# Redesigning a minibinder for a DUF4878 protein

The starting design is a largely helical, 85-residue minibinder. Its target is a DUF4878 domain-containing protein from the Nitrospinae/Tectomicrobia group.

Target sequence: MAHLRSIRVGLAVGILGLWACGPGASTPEGIARRFMDRYYVAIDLRGARELCTGLALSKIDQQLELTRGVEINLDTRKPDVRYRLVDFKERGKLRKVFLFEGEVRVPKAGTYKKRCLITLREKGGAWKVSNFADQDTS

Starting binder: DEEELLDEFYRYFFLLYPIALKKIEKAKDKEELKKELDKMDSYYDLIAKLELDDDDDEDYDESIDKLEKDFEGAEKKVFELIKKN

In silico complex, binder last:
Amino acid sequence: MAHLRSIRVGLAVGILGLWACGPGASTPEGIARRFMDRYYVAIDLRGARELCTGLALSKIDQQLELTRGVEINLDTRKPDVRYRLVDFKERGKLRKVFLFEGEVRVPKAGTYKKRCLITLREKGGAWKVSNFADQDTS
Amino acid sequence: DEEELLDEFYRYFFLLYPIALKKIEKAKDKEELKKELDKMDSYYDLIAKLELDDDDDEDYDESIDKLEKDFEGAEKKVFELIKKN
């Protein structure tokens, strides 16, 4: 019941936070990579949905309906996905476009290569995934 | 061919493969399903070309918006065809 420990370490964290100025999770690239991680790698549709707006949001809502009651696991042949960023472009004032190359390995079905196009728009002061699409490039 | 159709569907919707397999086996209109999947592939190629081309086209926003709507239309048709078992 003695909870006096919480006052101890606040000062050190503040200093280190100022020195960690890399591409953060809220940057466009950070958002695109988080979408790749949630949608393609983890197959976490609800988590990916939080990053989305527009057409991407509509696509995920349709996929959530189709996957209602189905678990993605070994029995449902969850893929093993790895990816790398291969291109980035700014299209107009409002869009940032990321091209990822992915490798998808499905147990007992094979290995596929994908091109994943992730489009972002700024919405309400935050970057959101407004569309995504992929194509088999094997 | 049922295997070819399933493989094409998986290539674009691999997250849904376990469900798609079961629903495609029950689909009554497999030829139309293939047509819509071919449309999605075609629209994706055009979208990718516009997004990755170095040319700045003044009509880019209108062109990409139209292609995205066409892609969504075909995708919705695919899901409707799968659901109607």

The binder's first loop lays Phe14 and Leu15 against target residues including Tyr39 and Tyr40. Helix 3 and the acidic loop after it cover the target's strands, while helix 4 runs along a target helix from Leu55 to Leu66.

All structures and effects on binding here are computed predictions, not measurements. Each mutant is compared with the baseline, the best binder so far.

## F14H, L50Y, D56P

Q: How does this mutant fare against the baseline?

A: About equally, by prediction. In the first loop, His14 keeps target Tyr40 but trades Pro79 and Val104 for Lys114. Tyr50 loses a backbone hydrogen bond to target Arg91, and Pro56 replaces a salt bridge to that arginine with packing. The starting design stays.

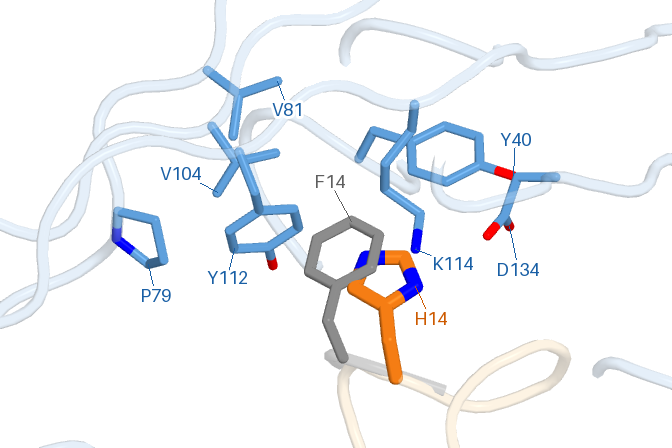
F14H near target Tyr40, Pro79 and Lys114, with the old side chain gray, the new one orange and target residues blue. The close-ups each come from a single predicted structure, whose polar contacts are dashed; the text counts only contacts that most of the models share.

## R11A, D54Y, Y60Q

Q: Is this mutant an improvement?

A: No, it is a predicted step backward, with no reliable pose. The mutations remove side chains that meet target Asp136, Lys89 and Arg91, respectively. Losing Asp54's charge pairing or Tyr60's ring could matter, but the new contacts are unknown.

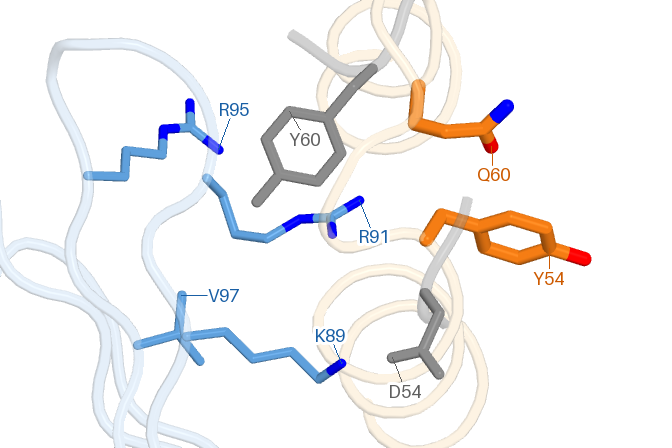
D54Y and Y60Q overlaid on the earlier pose, near target Lys89 and Arg91.

## R11H, E51L, E68S

Q: In what direction, if any, do these mutations move binding?

A: Predicted binding stays put. His11 in helix 1 adds a hydrogen bond to target Asp136. Leu51 keeps target Val97 and gains a backbone bond to Arg91, but leaves Leu117. The short Ser68 hardly reaches target Leu55 or Asn131. Gains and losses may cancel, and nothing is kept.

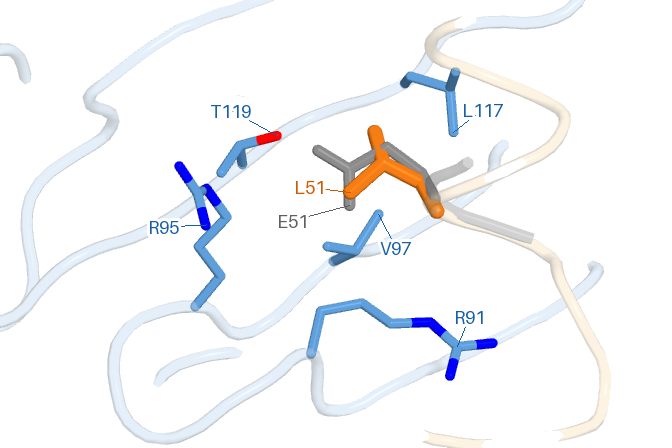
E51L beside target Arg91, Val97 and Leu117.

## E2V, D45N, A48T

Q: Do these mutations make a better or a worse binder?

A: Neither; the prediction is comparable. In helix 3, Asn45 preserves the hydrogen bond to target Gln135, which suggests that a charge is unnecessary there. Val2 and Thr48 make no lasting contact. The baseline stands.

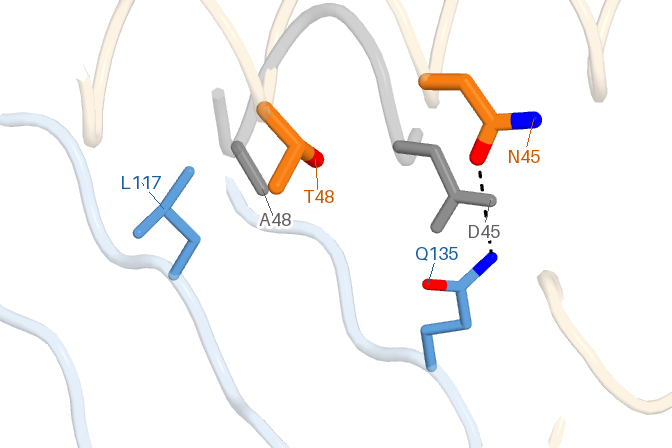
D45N and A48T near target Leu117 and Gln135.

## D41G, Y44I, Y60R

Q: Does this mutant weaken or strengthen the association?

A: It is predicted to weaken it, and its placement is uncertain. Gone are Asp41's hydrogen bond to target Gln135, Tyr44's ring across target Ala133 to Gln135, and Tyr60's ring on target Arg91. Glycine may also loosen helix 3, and Arg60 may repel the target's arginine.

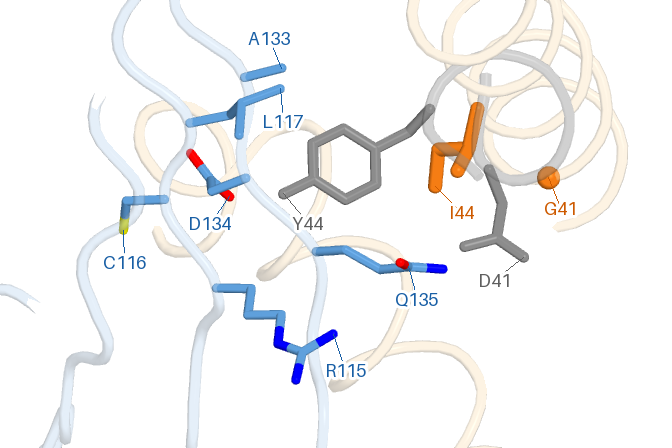
Y44I and D41G overlaid on the earlier pose, near target Ala133, Asp134 and Gln135.

## L15P, K22E, S42K

Q: Does this mutant outperform the baseline?

A: Yes, by prediction. Pro15 keeps Leu15's contact with target Tyr39 and exchanges Ile43 for Leu45. Nearby, binder Phe14 gains target Val81 and binder Pro18 gains target Ile72. Proline's rigid ring may settle the loop against this hydrophobic patch, although Glu22 and Lys42, both off the interface, could help indirectly. All three mutations enter the baseline.

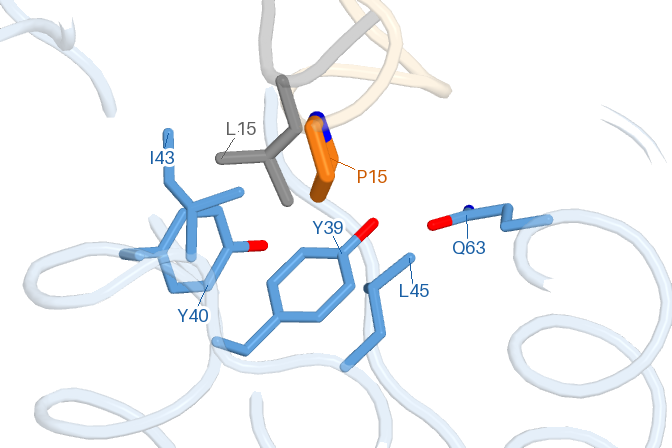
L15P among target Tyr39, Ile43 and Leu45.

## E2L, Y12F, Y17F

Q: How does this mutant compare with the new baseline?

A: It is predicted to fare about equally. Phe12 grazes target Asp134 as the tyrosine does, Phe17 lets go of target Val106, and Leu2 stays clear of the interface. Neither hydroxyl looks essential, and the baseline is unchanged.

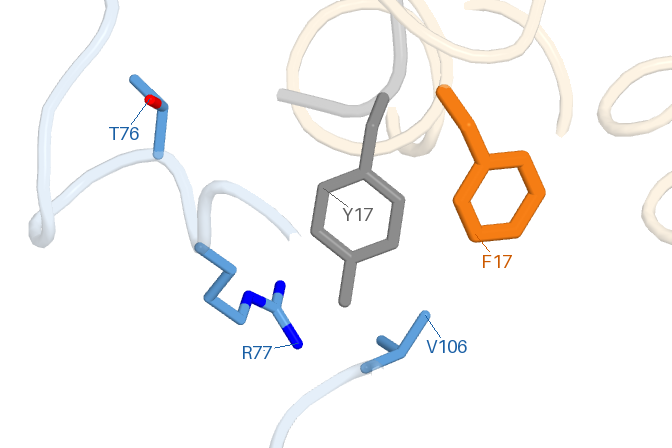
Y17F near target Thr76, Arg77 and Val106.

## R11H, L46K, E75M

Q: Does this mutant improve on the baseline?

A: Yes, the predicted improvement is large. Where Arg11 rests on target Gln135, His11 hydrogen-bonds to Asp136 and pairs backbone to backbone with Asp134. In helix 4, Glu75 touches only target Lys59, whereas Met75 spreads over Ser58, Lys59 and Gln62. Flexible, nonpolar methionine plausibly suits the carbon-rich stems of those polar side chains. Lys46 has no stable contact.

R11H appeared earlier in a neutral mutant, which points toward Met75 or the combination without isolating either. All three are carried forward.

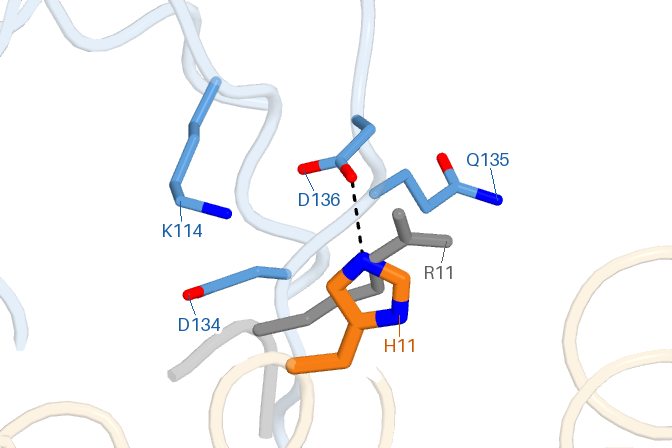
R11H beside target Asp134, Gln135 and Asp136.

## H11Y, D61Q, K76L

Q: Which way, if any, does binding move with these mutations?

A: In the prediction it holds level. Tyr11 replaces histidine's bonds with hydrogen bonds to the backbone of target Gln135 and Asp136. In helix 4, Gln61 gives up the salt bridge to target Arg95, while Leu76 settles against Gln62. The trades may balance, and none is adopted.

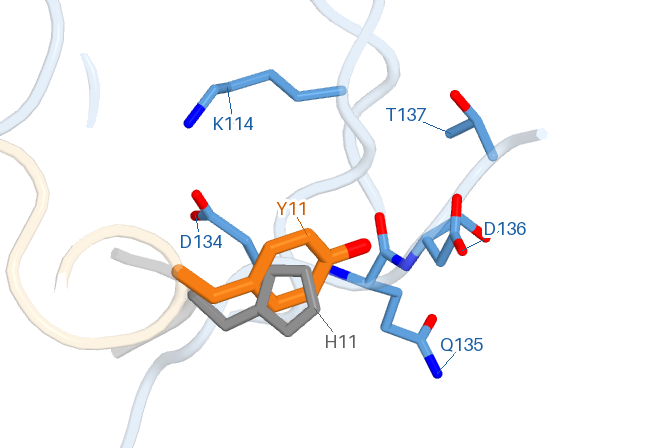
H11Y beside target Asp134, Gln135 and Asp136.

## A48V, F71Y, F79Y

Q: Is this a better or a worse binder?

A: Worse, by prediction. Val48 only brushes target Leu117. Both helix 4 tyrosines keep the phenylalanines' partners: target Leu55 and Lys59 for Tyr71, and Gln62, Gln63 and Leu66 for Tyr79. These contacts do not explain the drop, though partly burying new hydroxyls could be costly.

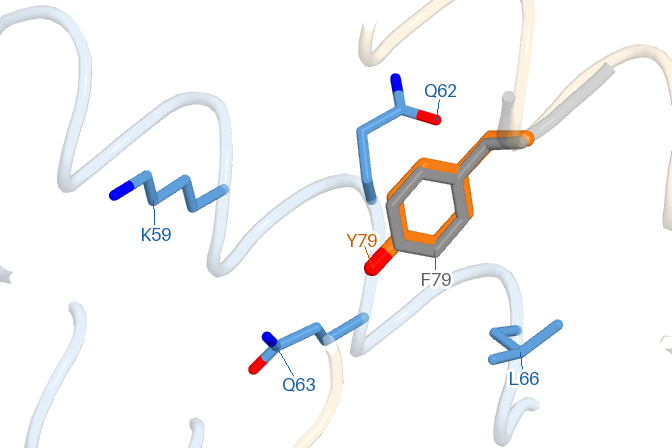
F79Y against target Gln62, Gln63 and Leu66.

## D54S, F79Y, E80D

Q: Do these mutations loosen or tighten the association?

A: They are expected to loosen it. Neutral Ser54 loses the acidic loop's salt bridge to target Lys89. Tyr79 again keeps its neighbors, and Asp80 sits off the interface. Either the missing charge or the added hydroxyl could be responsible.

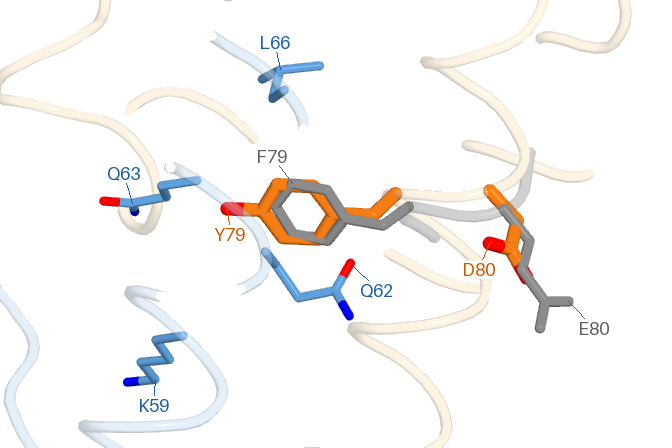
F79Y and E80D near target Gln62, Gln63 and Leu66.

## F14S, K76D, F79Y

Q: Is it fair to say this mutant beats the baseline?

A: No, it underperforms in the prediction. Ser14 hydrogen-bonds to target Asp134 but abandons Phe14's packing on Tyr40, Pro79 and Val81. Since histidine was tolerated earlier, a ring may be what this patch needs. Asp76 gains a hydrogen bond to target Gln62, while Tyr79 loses Gln63. F79Y again accompanies a decline, though never alone.

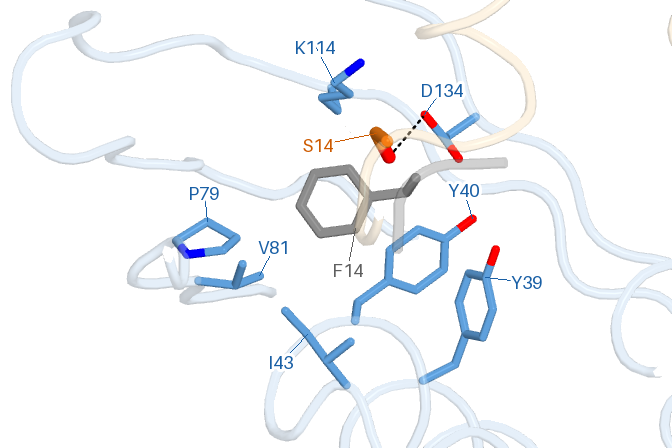
F14S near target Tyr40, Pro79, Val81 and Asp134.

## Y44W, D61F, M75W

Q: How does this mutant fare?

A: Far worse, by prediction. Trp44 extends Tyr44's contact with target Ala133 to Asp134 and Gln135. Phe61 trades Asp61's bonds to target Lys93 and Arg95 for packing on Arg91. Trp75 loses target Ser58 but reaches Gln63 and hydrogen-bonds to Gln62. Because Gln61 was tolerated, the lost salt bridge seems an incomplete explanation; the bulky rings may fit poorly.

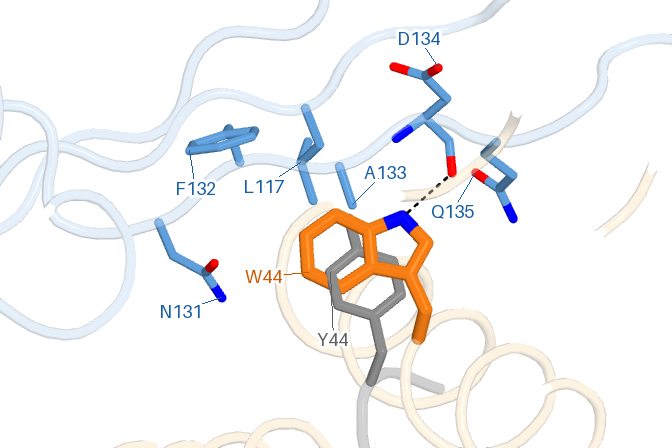
Y44W over target Ala133, Asp134 and Gln135.

## P18Q, L50Q, M75D

Q: Is this mutant a step forward?

A: No, it is a large predicted step backward. Gln18 loses proline's grip on target Ile72, while Gln50 keeps the backbone bond to target Arg91. Asp75 replaces methionine's broad packing with hydrogen bonds to target Ser58 and Gln62. Those bonds may not repay the lost nonpolar contact and the cost of pulling water off a charge.

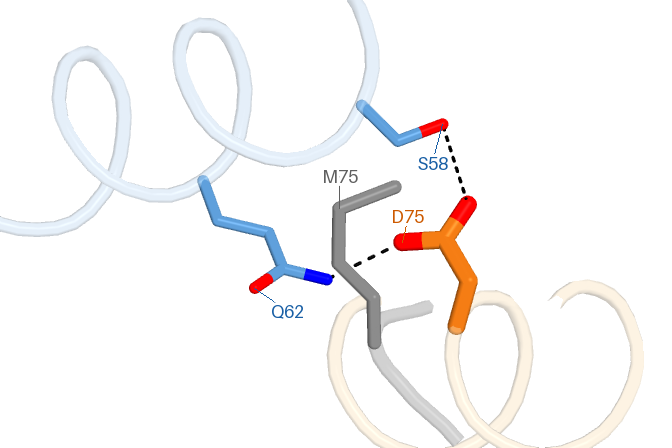
M75D beside target Ser58 and Gln62, with the old binder overlaid on the new pose.

## L16F, K23R, E68M

Q: Where do these mutations take binding?

A: Downward, by prediction. Phe16 adds target Leu45 and Thr67 to leucine's contact with Gln63, but its loop neighbors Phe14 and Pro15 lose target Val81 and Leu45, perhaps through crowding. Arg23 stays on target Leu66. Met68 keeps target Leu55 and gains Asn131, but forfeits the salt bridge to Arg95.

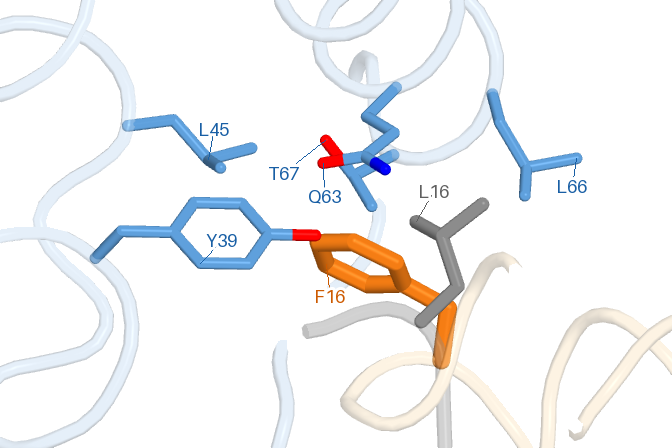
L16F among target Leu45, Gln63 and Thr67.

## F13Y, D61S, F79I

Q: Does the binder get better or worse here?

A: It is predicted to get much worse. Tyr13 stays on target Gln63, but Ser61 loses Asp61's hold on target Lys93, Leu94 and Arg95. Ile79 keeps only target Gln62, dropping Gln63 and Leu66. A short, branched side chain probably cannot span the surface that phenylalanine covers.

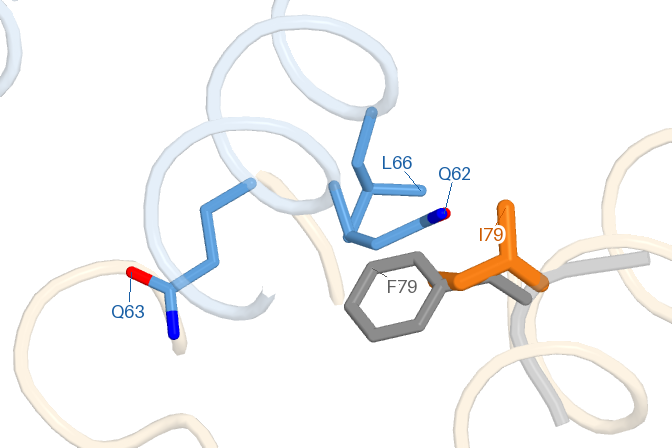
F79I near target Gln62, Gln63 and Leu66.

## F13Y, Y44V, E51R

Q: Does this mutant bind more weakly or more strongly?

A: More weakly, in the prediction. Tyr13 again keeps target Gln63, while the small Val44 no longer reaches Ala133. Arg51 retains target Val97 and Leu117 and gains a backbone bond to Arg91, but loses Glu51's hydrogen bond to Thr119. Its positive charge may also be unwelcome near the target's arginines.

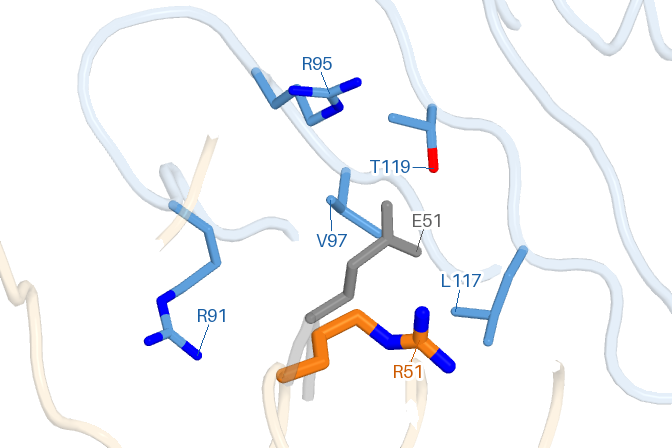
E51R among target Arg91, Val97, Leu117 and Thr119.

## P18E, D54E, E68T

Q: Does this mutant come out ahead of the baseline?

A: No, it is predicted to fall behind. Glu18 exchanges packing on target Ile72 for a salt bridge with Arg77. Glu54 keeps its charge yet loses the bridge to target Lys89, suggesting that length matters too. Thr68 holds target Leu55 but loses Arg95. Serine was tolerated there on an earlier baseline, so Thr68 may not be the cause.

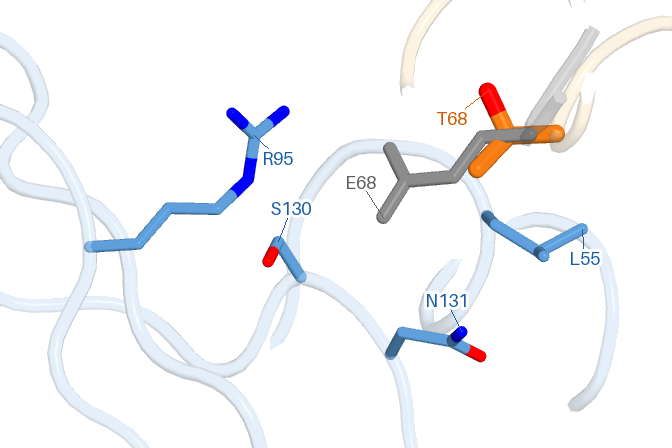
E68T near target Leu55, Arg95 and Asn131.

## What this target wants

The best design carries R11H, L15P, K22E, S42K, L46K and E75M. Its predicted binding is far better than the starting design's, with a confidently modeled interface.

Final binder: DEEELLDEFYHYFFPLYPIALEKIEKAKDKEELKKELDKMDKYYDKIAKLELDDDDDEDYDESIDKLEKDFEGAMKKVFELIKKN

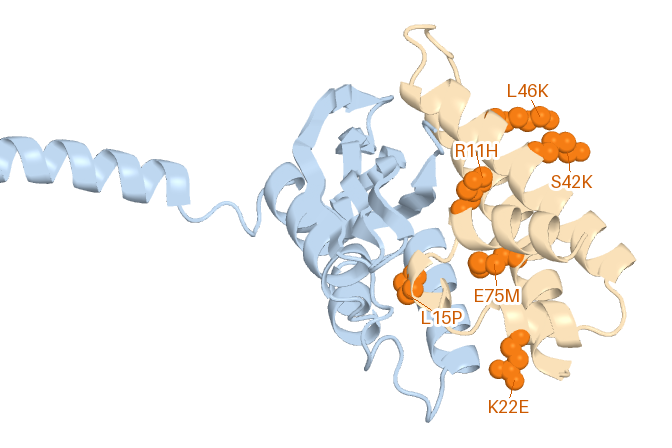
The final complex, with the target pale blue, the binder pale orange and side chains that differ from the start as orange spheres.

Every mutant combines several mutations, so preferences at single positions remain inferences.

In the binder's first loop, the predictions favor rings: Phe14 on target Tyr40, Pro79 and Val81, Pro15 on target Tyr39, Ile43 and Leu45, and Pro18 on target Ile72. Just before the loop, histidine or tyrosine at position 11 supplies hydrogen bonds around target Asp136.

Against the target's strands, they favor binder tyrosines at 44 and 60, and acids facing the basic residues, notably Asp54 for target Lys89. Binder Asp61, Asp65 and Glu68 all meet target Arg95, though positions 61 and 68 show some tolerance.

Along the target's helix, they favor well-fitted nonpolar side chains: binder Phe71, Met75 and Phe79. The changes to avoid, judging by these predictions, are tryptophan or aspartate at 75, tyrosine or isoleucine at 79, serine at 14, polar residues at 18, and the replacements tried for Tyr44, Asp54 and Tyr60.